The starting design is a nanobody that rests its CDR3 loop and a neighbouring framework face against a bacterial GIY-YIG nuclease family protein.

Target sequence: MGTFHSDKGPLHGITVVVRTNTNAVYIGRCDTQTPTGIFLNDADKHAEGQDGKSNEDYIKTAAQWGHWPRIPQVVVPAEEITEVVRLAEIRKS

Starting nanobody: QVQLVESGGGLVQPGGSLRLSCAASGFSFSSYSTLYLGWFRQAPGQGLEAVAAIAGKTGKTYYADSVKGRFTISRDNSKNTLYLQMNSLRAEDTAVYYCAALVTPYGNPDRVLAYWGQGTLVTVSS

Predicted starting complex, target first:
Amino acid sequence: MGTFHSDKGPLHGITVVVRTNTNAVYIGRCDTQTPTGIFLNDADKHAEGQDGKSNEDYIKTAAQWGHWPRIPQVVVPAEEITEVVRLAEIRKS
Amino acid sequence: QVQLVESGGGLVQPGGSLRLSCAASGFSFSSYSTLYLGWFRQAPGQGLEAVAAIAGKTGKTYYADSVKGRFTISRDNSKNTLYLQMNSLRAEDTAVYYCAALVTPYGNPDRVLAYWGQGTLVTVSS
């Protein structure tokens, strides 16, 4: 028997891009936000210039192709977060 | 329930070939909710590397630079099977290879999910 949670906030289950005040961005499915950070499942982290791509080019590619879910779980610290945007919104733009 | 099961791994000499298979059950690769199907690998002490992928709708392919010209990804939608043909194998190709599917269930673009197989070991050694 599985357990489900119906009240984890408006971003629960939604794949987001998390921009930070560091050189990195994250893409992953939001599980929950807490005072300490945002918890992401099936996530990826990209640093500016990694693999020859800027963070913005990485995000555009992920919006069209899907991201590489190389980090099963990660917490992005709240003090690093500058913006949280739905990946699907970026795909439409 | 969605399952991905890899097979075809094993021990092979440098310069040899292997063909990996990934059998899917619980959904169809031809579903328009599939973003991509792909192969990832993890060598000892390393993170996951994206090796090859094929887009679910368009069939456009991606290959890591380290495998271009040597590896070919393909799929057979009638058998719900993804393949990785690996030629001209090198010692640095030694890794556990994982099949993955990135999907949007019910066509919901906000809810991207990843499904993973359990992996198959490829060892390239003299």

Residues are numbered sequentially along each chain, without an antibody numbering scheme. The binder's CDR3, from Pro109 to Ala114, runs past target Ala88, Arg86, Thr15, Arg29 and Asp42, making several backbone hydrogen bonds. The target loop from Trp65 to Arg70 lies against binder Tyr36 in CDR1, Leu102 in CDR3, and parts of CDR2 and the framework.

All structures and outcomes here are computed predictions, unverified by experiment. Each candidate is built on, and compared with, the best design so far, called the template.

## Glutamate at 112

Does binding get better or worse with Val112Glu? Far worse, most likely. Binder Val112 rests on target Thr15, and its backbone hydrogen-bonds to Thr15 and Arg29. With glutamate, no reliable bound arrangement emerges, perhaps because a charge is costly to bury here.

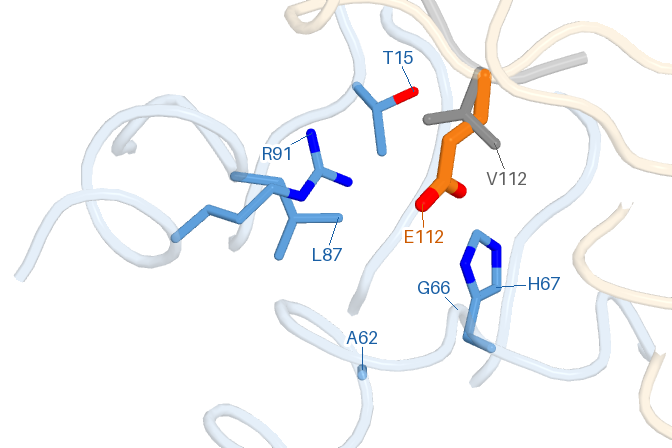
Val112Glu, with the old side chain in gray, the new one in orange, and target residues including Thr15, His67 and Leu87 in blue. Each close-up shows one of several predicted models, with close polar atoms joined by dashes; the text follows the consensus of the predictions, so the two can differ.

## Arginine at 114

Could Ala114Arg boost affinity? No, it likely reduces it sharply. Binder Ala114 sits against target Asp42 and Pro69, with a backbone hydrogen bond to Asp42. Arginine looks like a natural partner for that aspartate, yet the candidate cannot be placed with confidence, suggesting too little room.

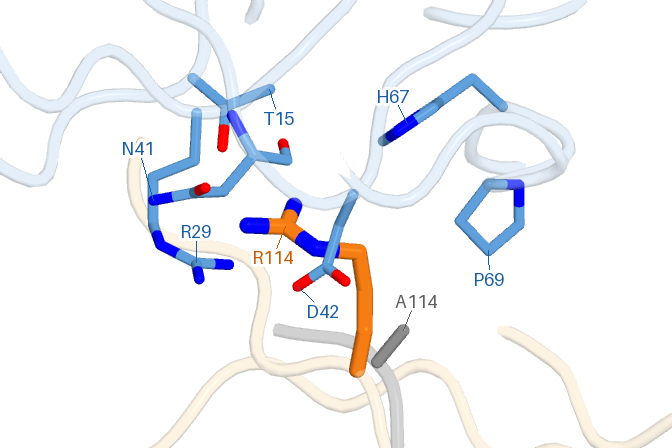
Ala114Arg laid onto the template's pose, near target Asp42 and Pro69.

## Valine at 110

Is predicted binding better after Asp110Val? No, it is much worse. Binder Asp110 forms a salt bridge with target Arg86, touches Ile14 and pairs its backbone with that of Thr15. Valine cannot keep the charge pair, which may be why the docking becomes uncertain.

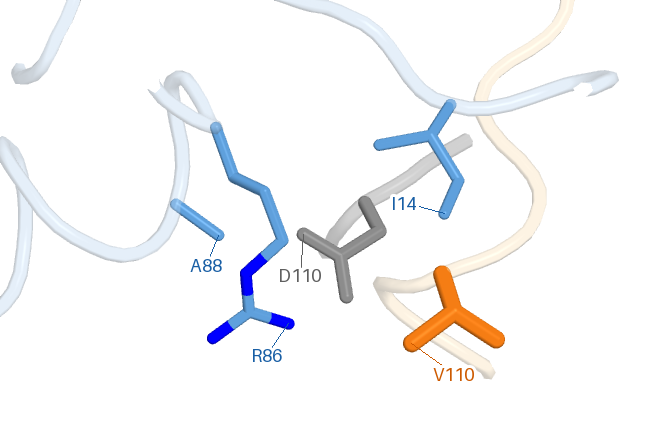
Asp110Val laid onto the template's pose, near target Ile14, Arg86 and Ala88.

## Isoleucine at 113

Can Leu113Ile out-bind the template? Yes, it is predicted to. Both side chains lean on target Arg29, so the contacts do not explain the gain. Isoleucine branches close to the backbone and may steady an extended stretch of CDR3. This candidate becomes the template.

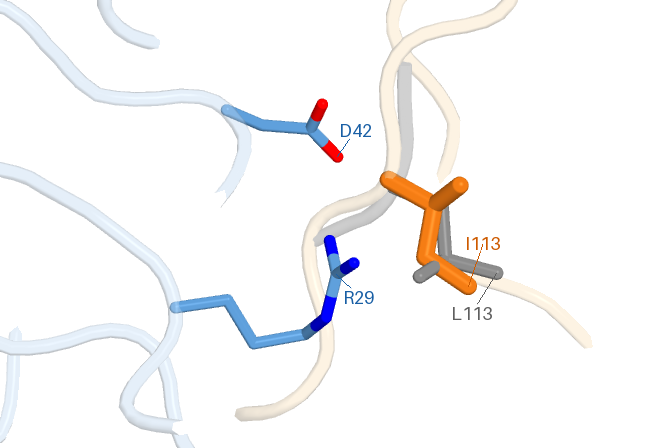
Leu113Ile beside target Arg29 and Asp42.

## Serine at 110, lysine at 111

Does binding to the target get worse or better with Asp110Ser/Arg111Lys? Much worse, most likely. Serine gives up the charge that pairs with target Arg86, while lysine replaces an arginine that hydrogen-bonds to the backbone of target Gly13. No convincing complex results. This echoes Asp110Val, though either substitution could be responsible.

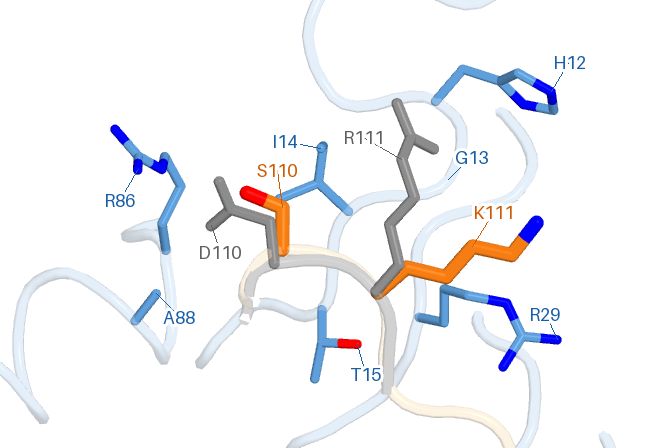
Asp110Ser/Arg111Lys laid onto the template's pose, near target Gly13, Thr15 and Arg86.

## Phenylalanine at 61, aspartate at 113

Could Thr61Phe/Ile113Asp strengthen binding? No, it likely weakens it greatly. Binder Thr61 only grazes target Trp65, and phenylalanine finds no lasting contact. Binder Asp113 gains a salt bridge with target Arg29 but also lies near target Asp42. Repulsion may outweigh the new pairing, although the two substitutions are not tested apart.

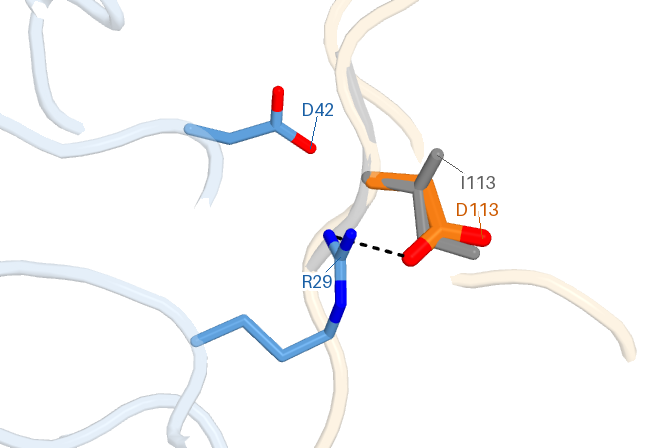
Ile113Asp beside target Arg29 and Asp42.

## Tyrosine at 109

Is binding better after Pro109Tyr, or not? It is predicted to be far worse. Binder Pro109 contacts target Ala88 and Arg91. Tyrosine touches both and hydrogen-bonds to the backbone of target Gln64, but the backbone bond to Arg91 disappears, as does one between binder Asp110 and target Thr15. The bulky ring may fit awkwardly.

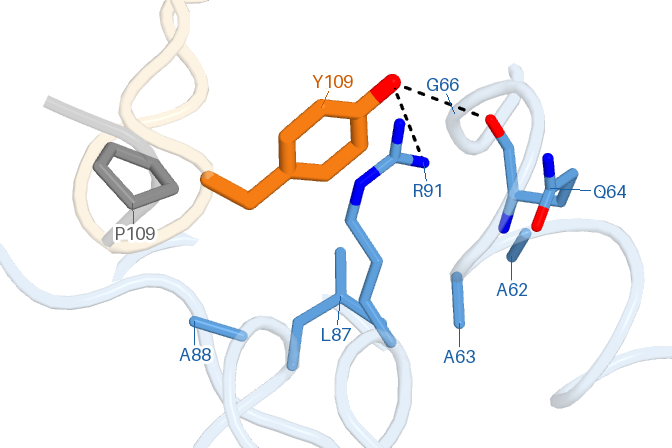
Pro109Tyr near target Gln64, Ala88 and Arg91.

## Methionine at 109

Can Pro109Met out-bind the template? Yes, in the model it can. Methionine keeps the contact with target Ala88 and reaches Leu87. It loses the same backbone bonds as tyrosine, and both bring binder Thr58 against target Trp65, so the difference plausibly lies in a flexible, nonpolar chain fitting this patch. Met109 joins Ile113 in the template.

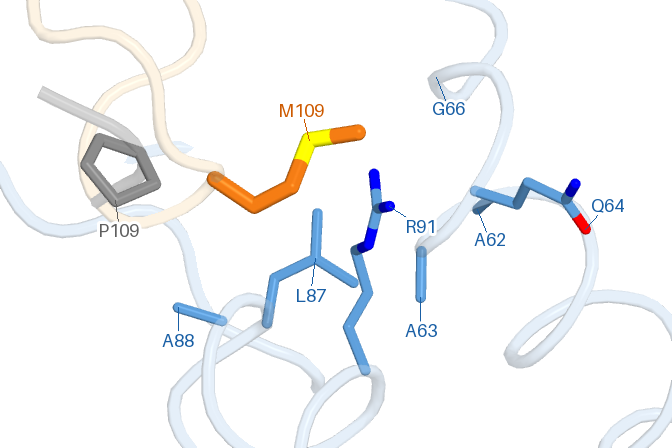
Pro109Met near target Ala63, Leu87 and Ala88.

## Asparagine at 102, tyrosine at 112

Does binding improve or decline with Leu102Asn/Val112Tyr? Most likely it declines steeply. Binder Leu102 covers target Gly66 and Pro69, and Val112 now nestles against target Thr15 and His67. One becomes polar and the other bulky, and either could explain why the model finds no dependable placement.

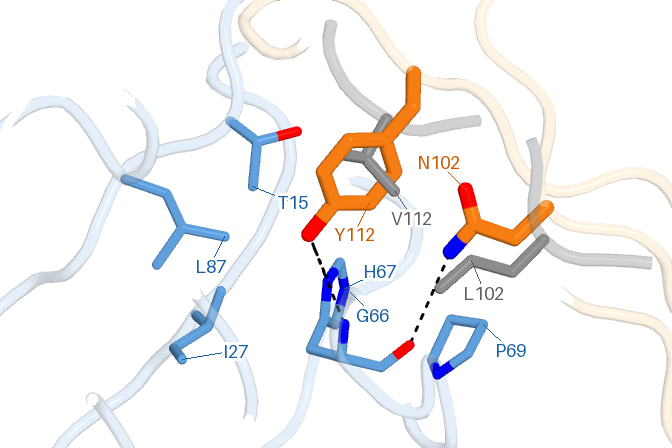
Leu102Asn/Val112Tyr near target Thr15, Gly66, His67 and Pro69.

## Isoleucine at 36

Could Tyr36Ile tighten the binder's hold? No, it likely loosens it greatly. Binder Tyr36 lies against target Gly66 and Trp68 and hydrogen-bonds to the His67 backbone. Isoleucine touches all three but loses that bond, and binder Tyr62 parts from target Trp68. Nonpolar contact alone seems insufficient.

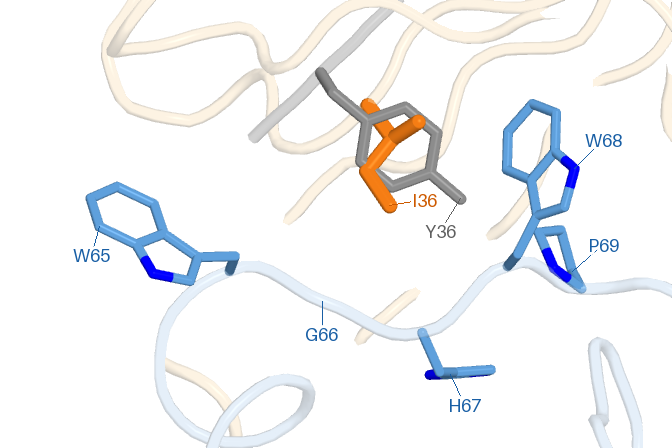
Tyr36Ile beside target Gly66, His67 and Trp68.

## Alanine at 56, arginine at 106

Is predicted binding better after Gly56Ala/Tyr106Arg? Better, yes. Neither position holds a consistent contact with the target before or after, though binder Arg111 now leans on target Arg29. The effect may be indirect, through loop shape, and cannot be assigned to either substitution. Both enter the template.

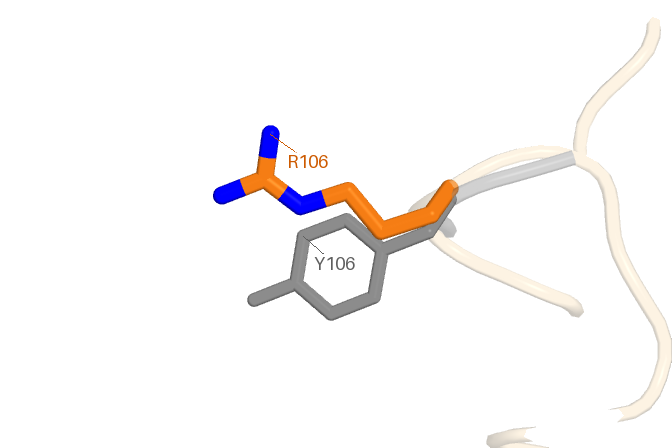
Tyr106Arg, with no target residue close enough to be drawn.

## Tyrosine at 112

Can Val112Tyr alone out-bind the template? No, it is expected to fall far short. The ring reaches target Gly66 and Leu87, but the backbone bond to Thr15 is lost, and binder Met109 leaves target Leu87 and Ala88. Tyrosine appears to compete with methionine for the same space.

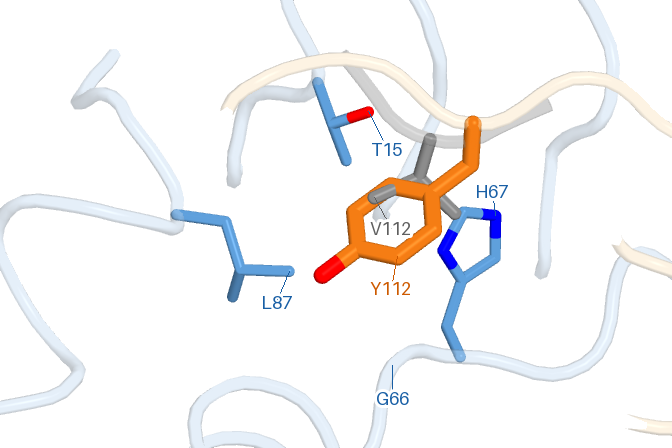
Val112Tyr near target Thr15, Gly66, His67 and Leu87.

## Valine at 35, proline at 109

Does binding get better or worse with Leu35Val/Met109Pro? Far worse, most likely. Binder Leu35 merely brushes target Trp65 and Gly66, whereas Met109 covers target Ala63, Leu87 and Ala88. The candidate has no trustworthy binding position. Losing methionine probably hurts, but earlier designs dock with proline, so Val35 may contribute too.

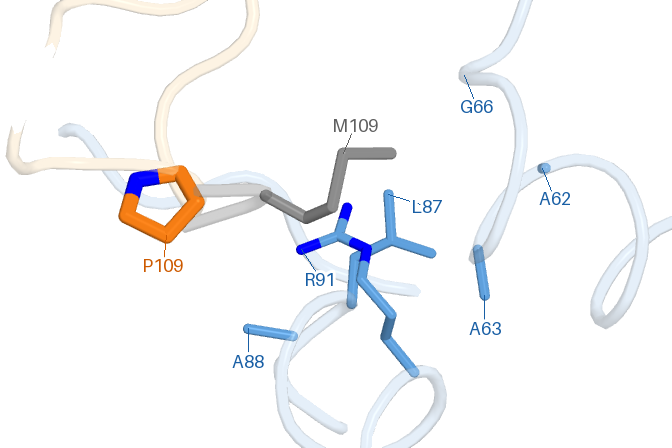
Met109Pro near target Ala63, Leu87 and Ala88.

## Leucine at 109 and 112

Could Met109Leu/Val112Leu boost affinity? No, it likely causes a large drop. Both leucines keep their predecessors' contacts, so the size of the loss is largely unexplained. Elsewhere, binder Phe40 leaves target Pro69 and binder Thr58 leaves target Trp65, hinting that the new shapes alter how the nanobody sits.

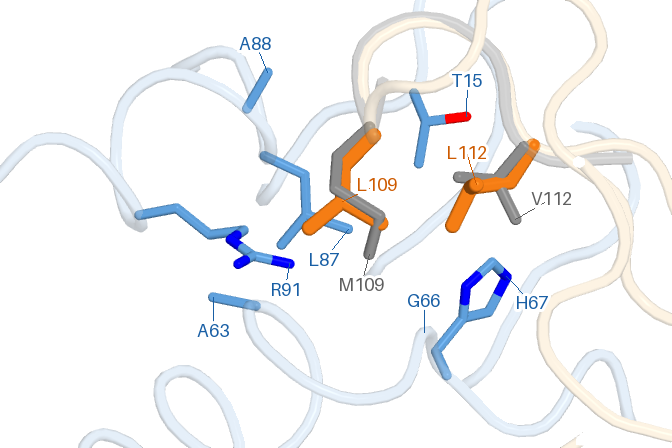
Met109Leu/Val112Leu near target Thr15, Ala63, His67 and Leu87.

## Asparagine at 111, glutamine at 112

Is binding better after Arg111Asn/Val112Gln? No, the prediction is much worse. Asparagine shortens a side chain that meets target Gly13 and Arg29, and glutamine puts a longer, polar group where valine touches target Thr15 and His67. The complex is no longer well defined, and the cause could lie with either.

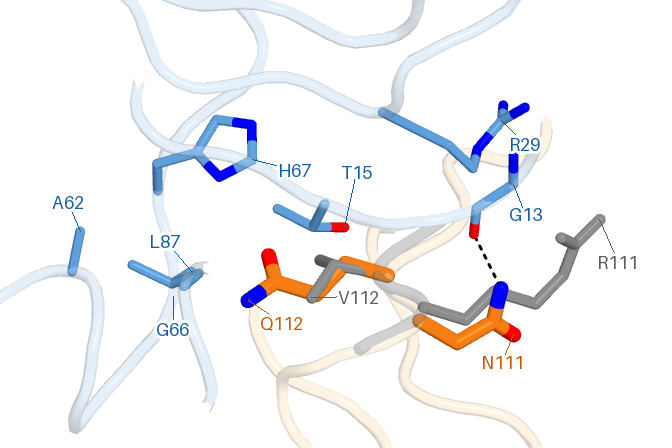
Arg111Asn/Val112Gln near target Gly13, Thr15, Arg29 and His67.

## Glutamate at 53

Can Ala53Glu out-bind the template? No, it is predicted to fall short. Binder Ala53 lies against target Trp68. Glutamate hydrogen-bonds to that tryptophan and forms a salt bridge with target Lys53, but the nanobody shifts. Binder Tyr36 loses its bond to target His67, and binder Glu49 approaches the like-charged target Asp51. These costs seem to exceed the gains.

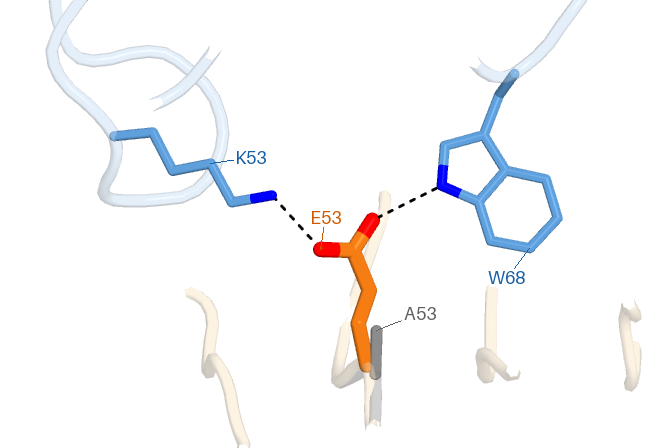
Ala53Glu beside target Lys53 and Trp68, with the template laid onto the new pose.

## Asparagine at 36

Does binding get worse or better with the Tyr36Asn candidate? Much worse, most likely. Asparagine keeps the hydrogen bond to the target's His67 backbone and still touches Trp68, but loses Gly66. Binder Leu48, Ala50 and Lys60 also lose contacts with the target. The bond apparently cannot stand in for the ring's bulk.

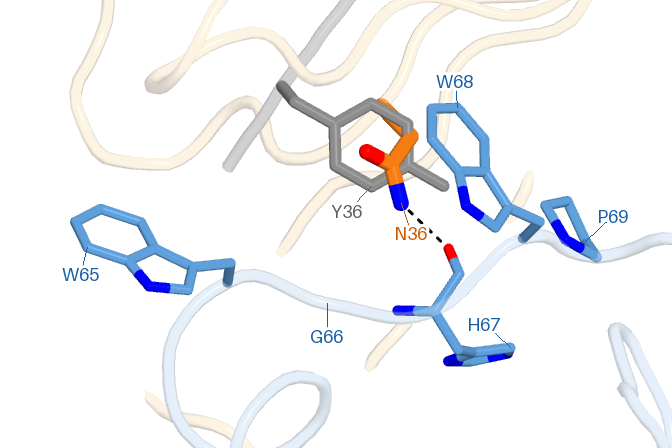
Tyr36Asn beside target Gly66, His67 and Trp68.

## Arginine at 36

Could Tyr36Arg strengthen binding? No, it likely weakens it severely. Arginine is large and can donate hydrogen bonds, yet no credible complex forms. A flexible, charged chain is presumably a poor replacement for a flat ring against target Gly66 and Trp68.

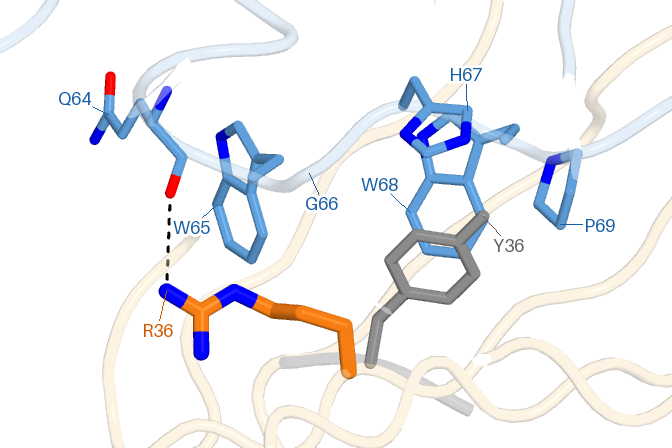
Tyr36Arg near target Trp65, Gly66, His67 and Trp68.

## Glutamine at 102

Is predicted binding better after Leu102Gln? No, it is far worse. Glutamine keeps leucine's contact with target Pro69, trades Gly66 for Trp68 and hydrogen-bonds to His67, including its backbone. Binder Tyr36 loses its own bond to that backbone, so the new polar group may be displacing an existing partner while giving up nonpolar cover.

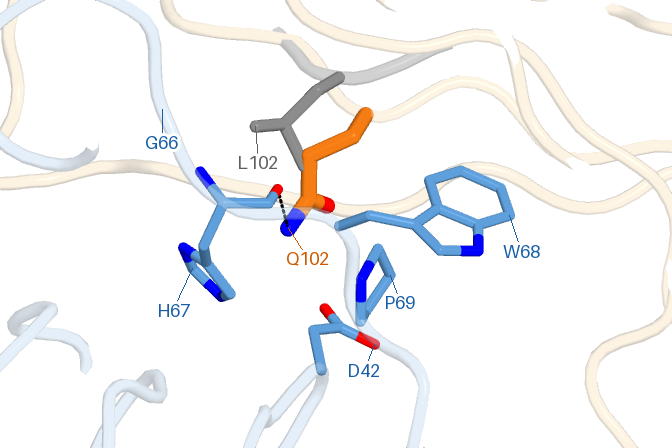
Leu102Gln near target Gly66, His67, Trp68 and Pro69.

## What this target wants

The best design carries Gly56Ala/Tyr106Arg/Pro109Met/Leu113Ile. It is predicted to bind far better than the start, with a confidently modelled interface.

Its sequence: QVQLVESGGGLVQPGGSLRLSCAASGFSFSSYSTLYLGWFRQAPGQGLEAVAAIAAKTGKTYYADSVKGRFTISRDNSKNTLYLQMNSLRAEDTAVYYCAALVTPRGNMDRVIAYWGQGTLVTVSS

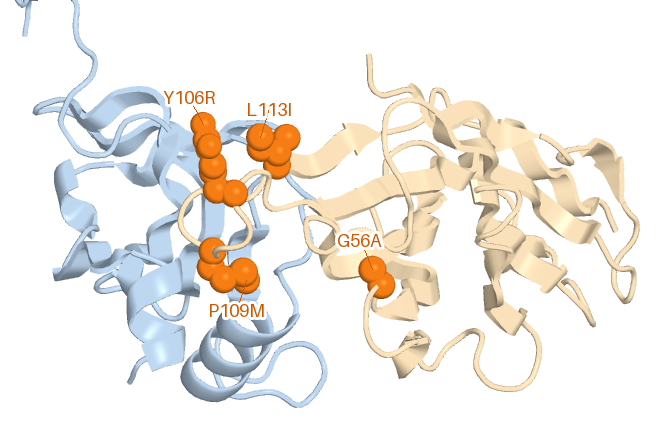
The whole final complex, with the target in pale blue, the binder in pale orange and the side chains that differ from the start as orange spheres.

The predictions favor a closely fitted CDR3. At binder position 109 they prefer flexible methionine against target Ala63, Leu87 and Ala88, and at 110 an aspartate paired with target Arg86. They favor compact valine at 112 against target Thr15, isoleucine at 113 on target Arg29, and small alanine at 114 beside target Asp42, with the backbone bonds to those residues intact. Binder Arg111 seems worth keeping, though it is never changed alone.

Against the target loop from Trp65 to Arg70, the predictions favor binder Tyr36, which supplies both a ring and a hydrogen bond, supported by nonpolar Leu102 and small Ala53. Binder Phe40, Leu48, Tyr62 and Trp116 also line this loop but are not varied. Away from direct contact, binder Ala56 and Arg106 are favored as a pair.

The predictions argue against extra bulk or charge at binder positions 112 and 114, a large ring at 109, losing the acid at 110, and polar groups at 53 or 102. Several candidates gain a hydrogen bond or salt bridge and still fare worse, so weigh each new contact against the fit it may disturb.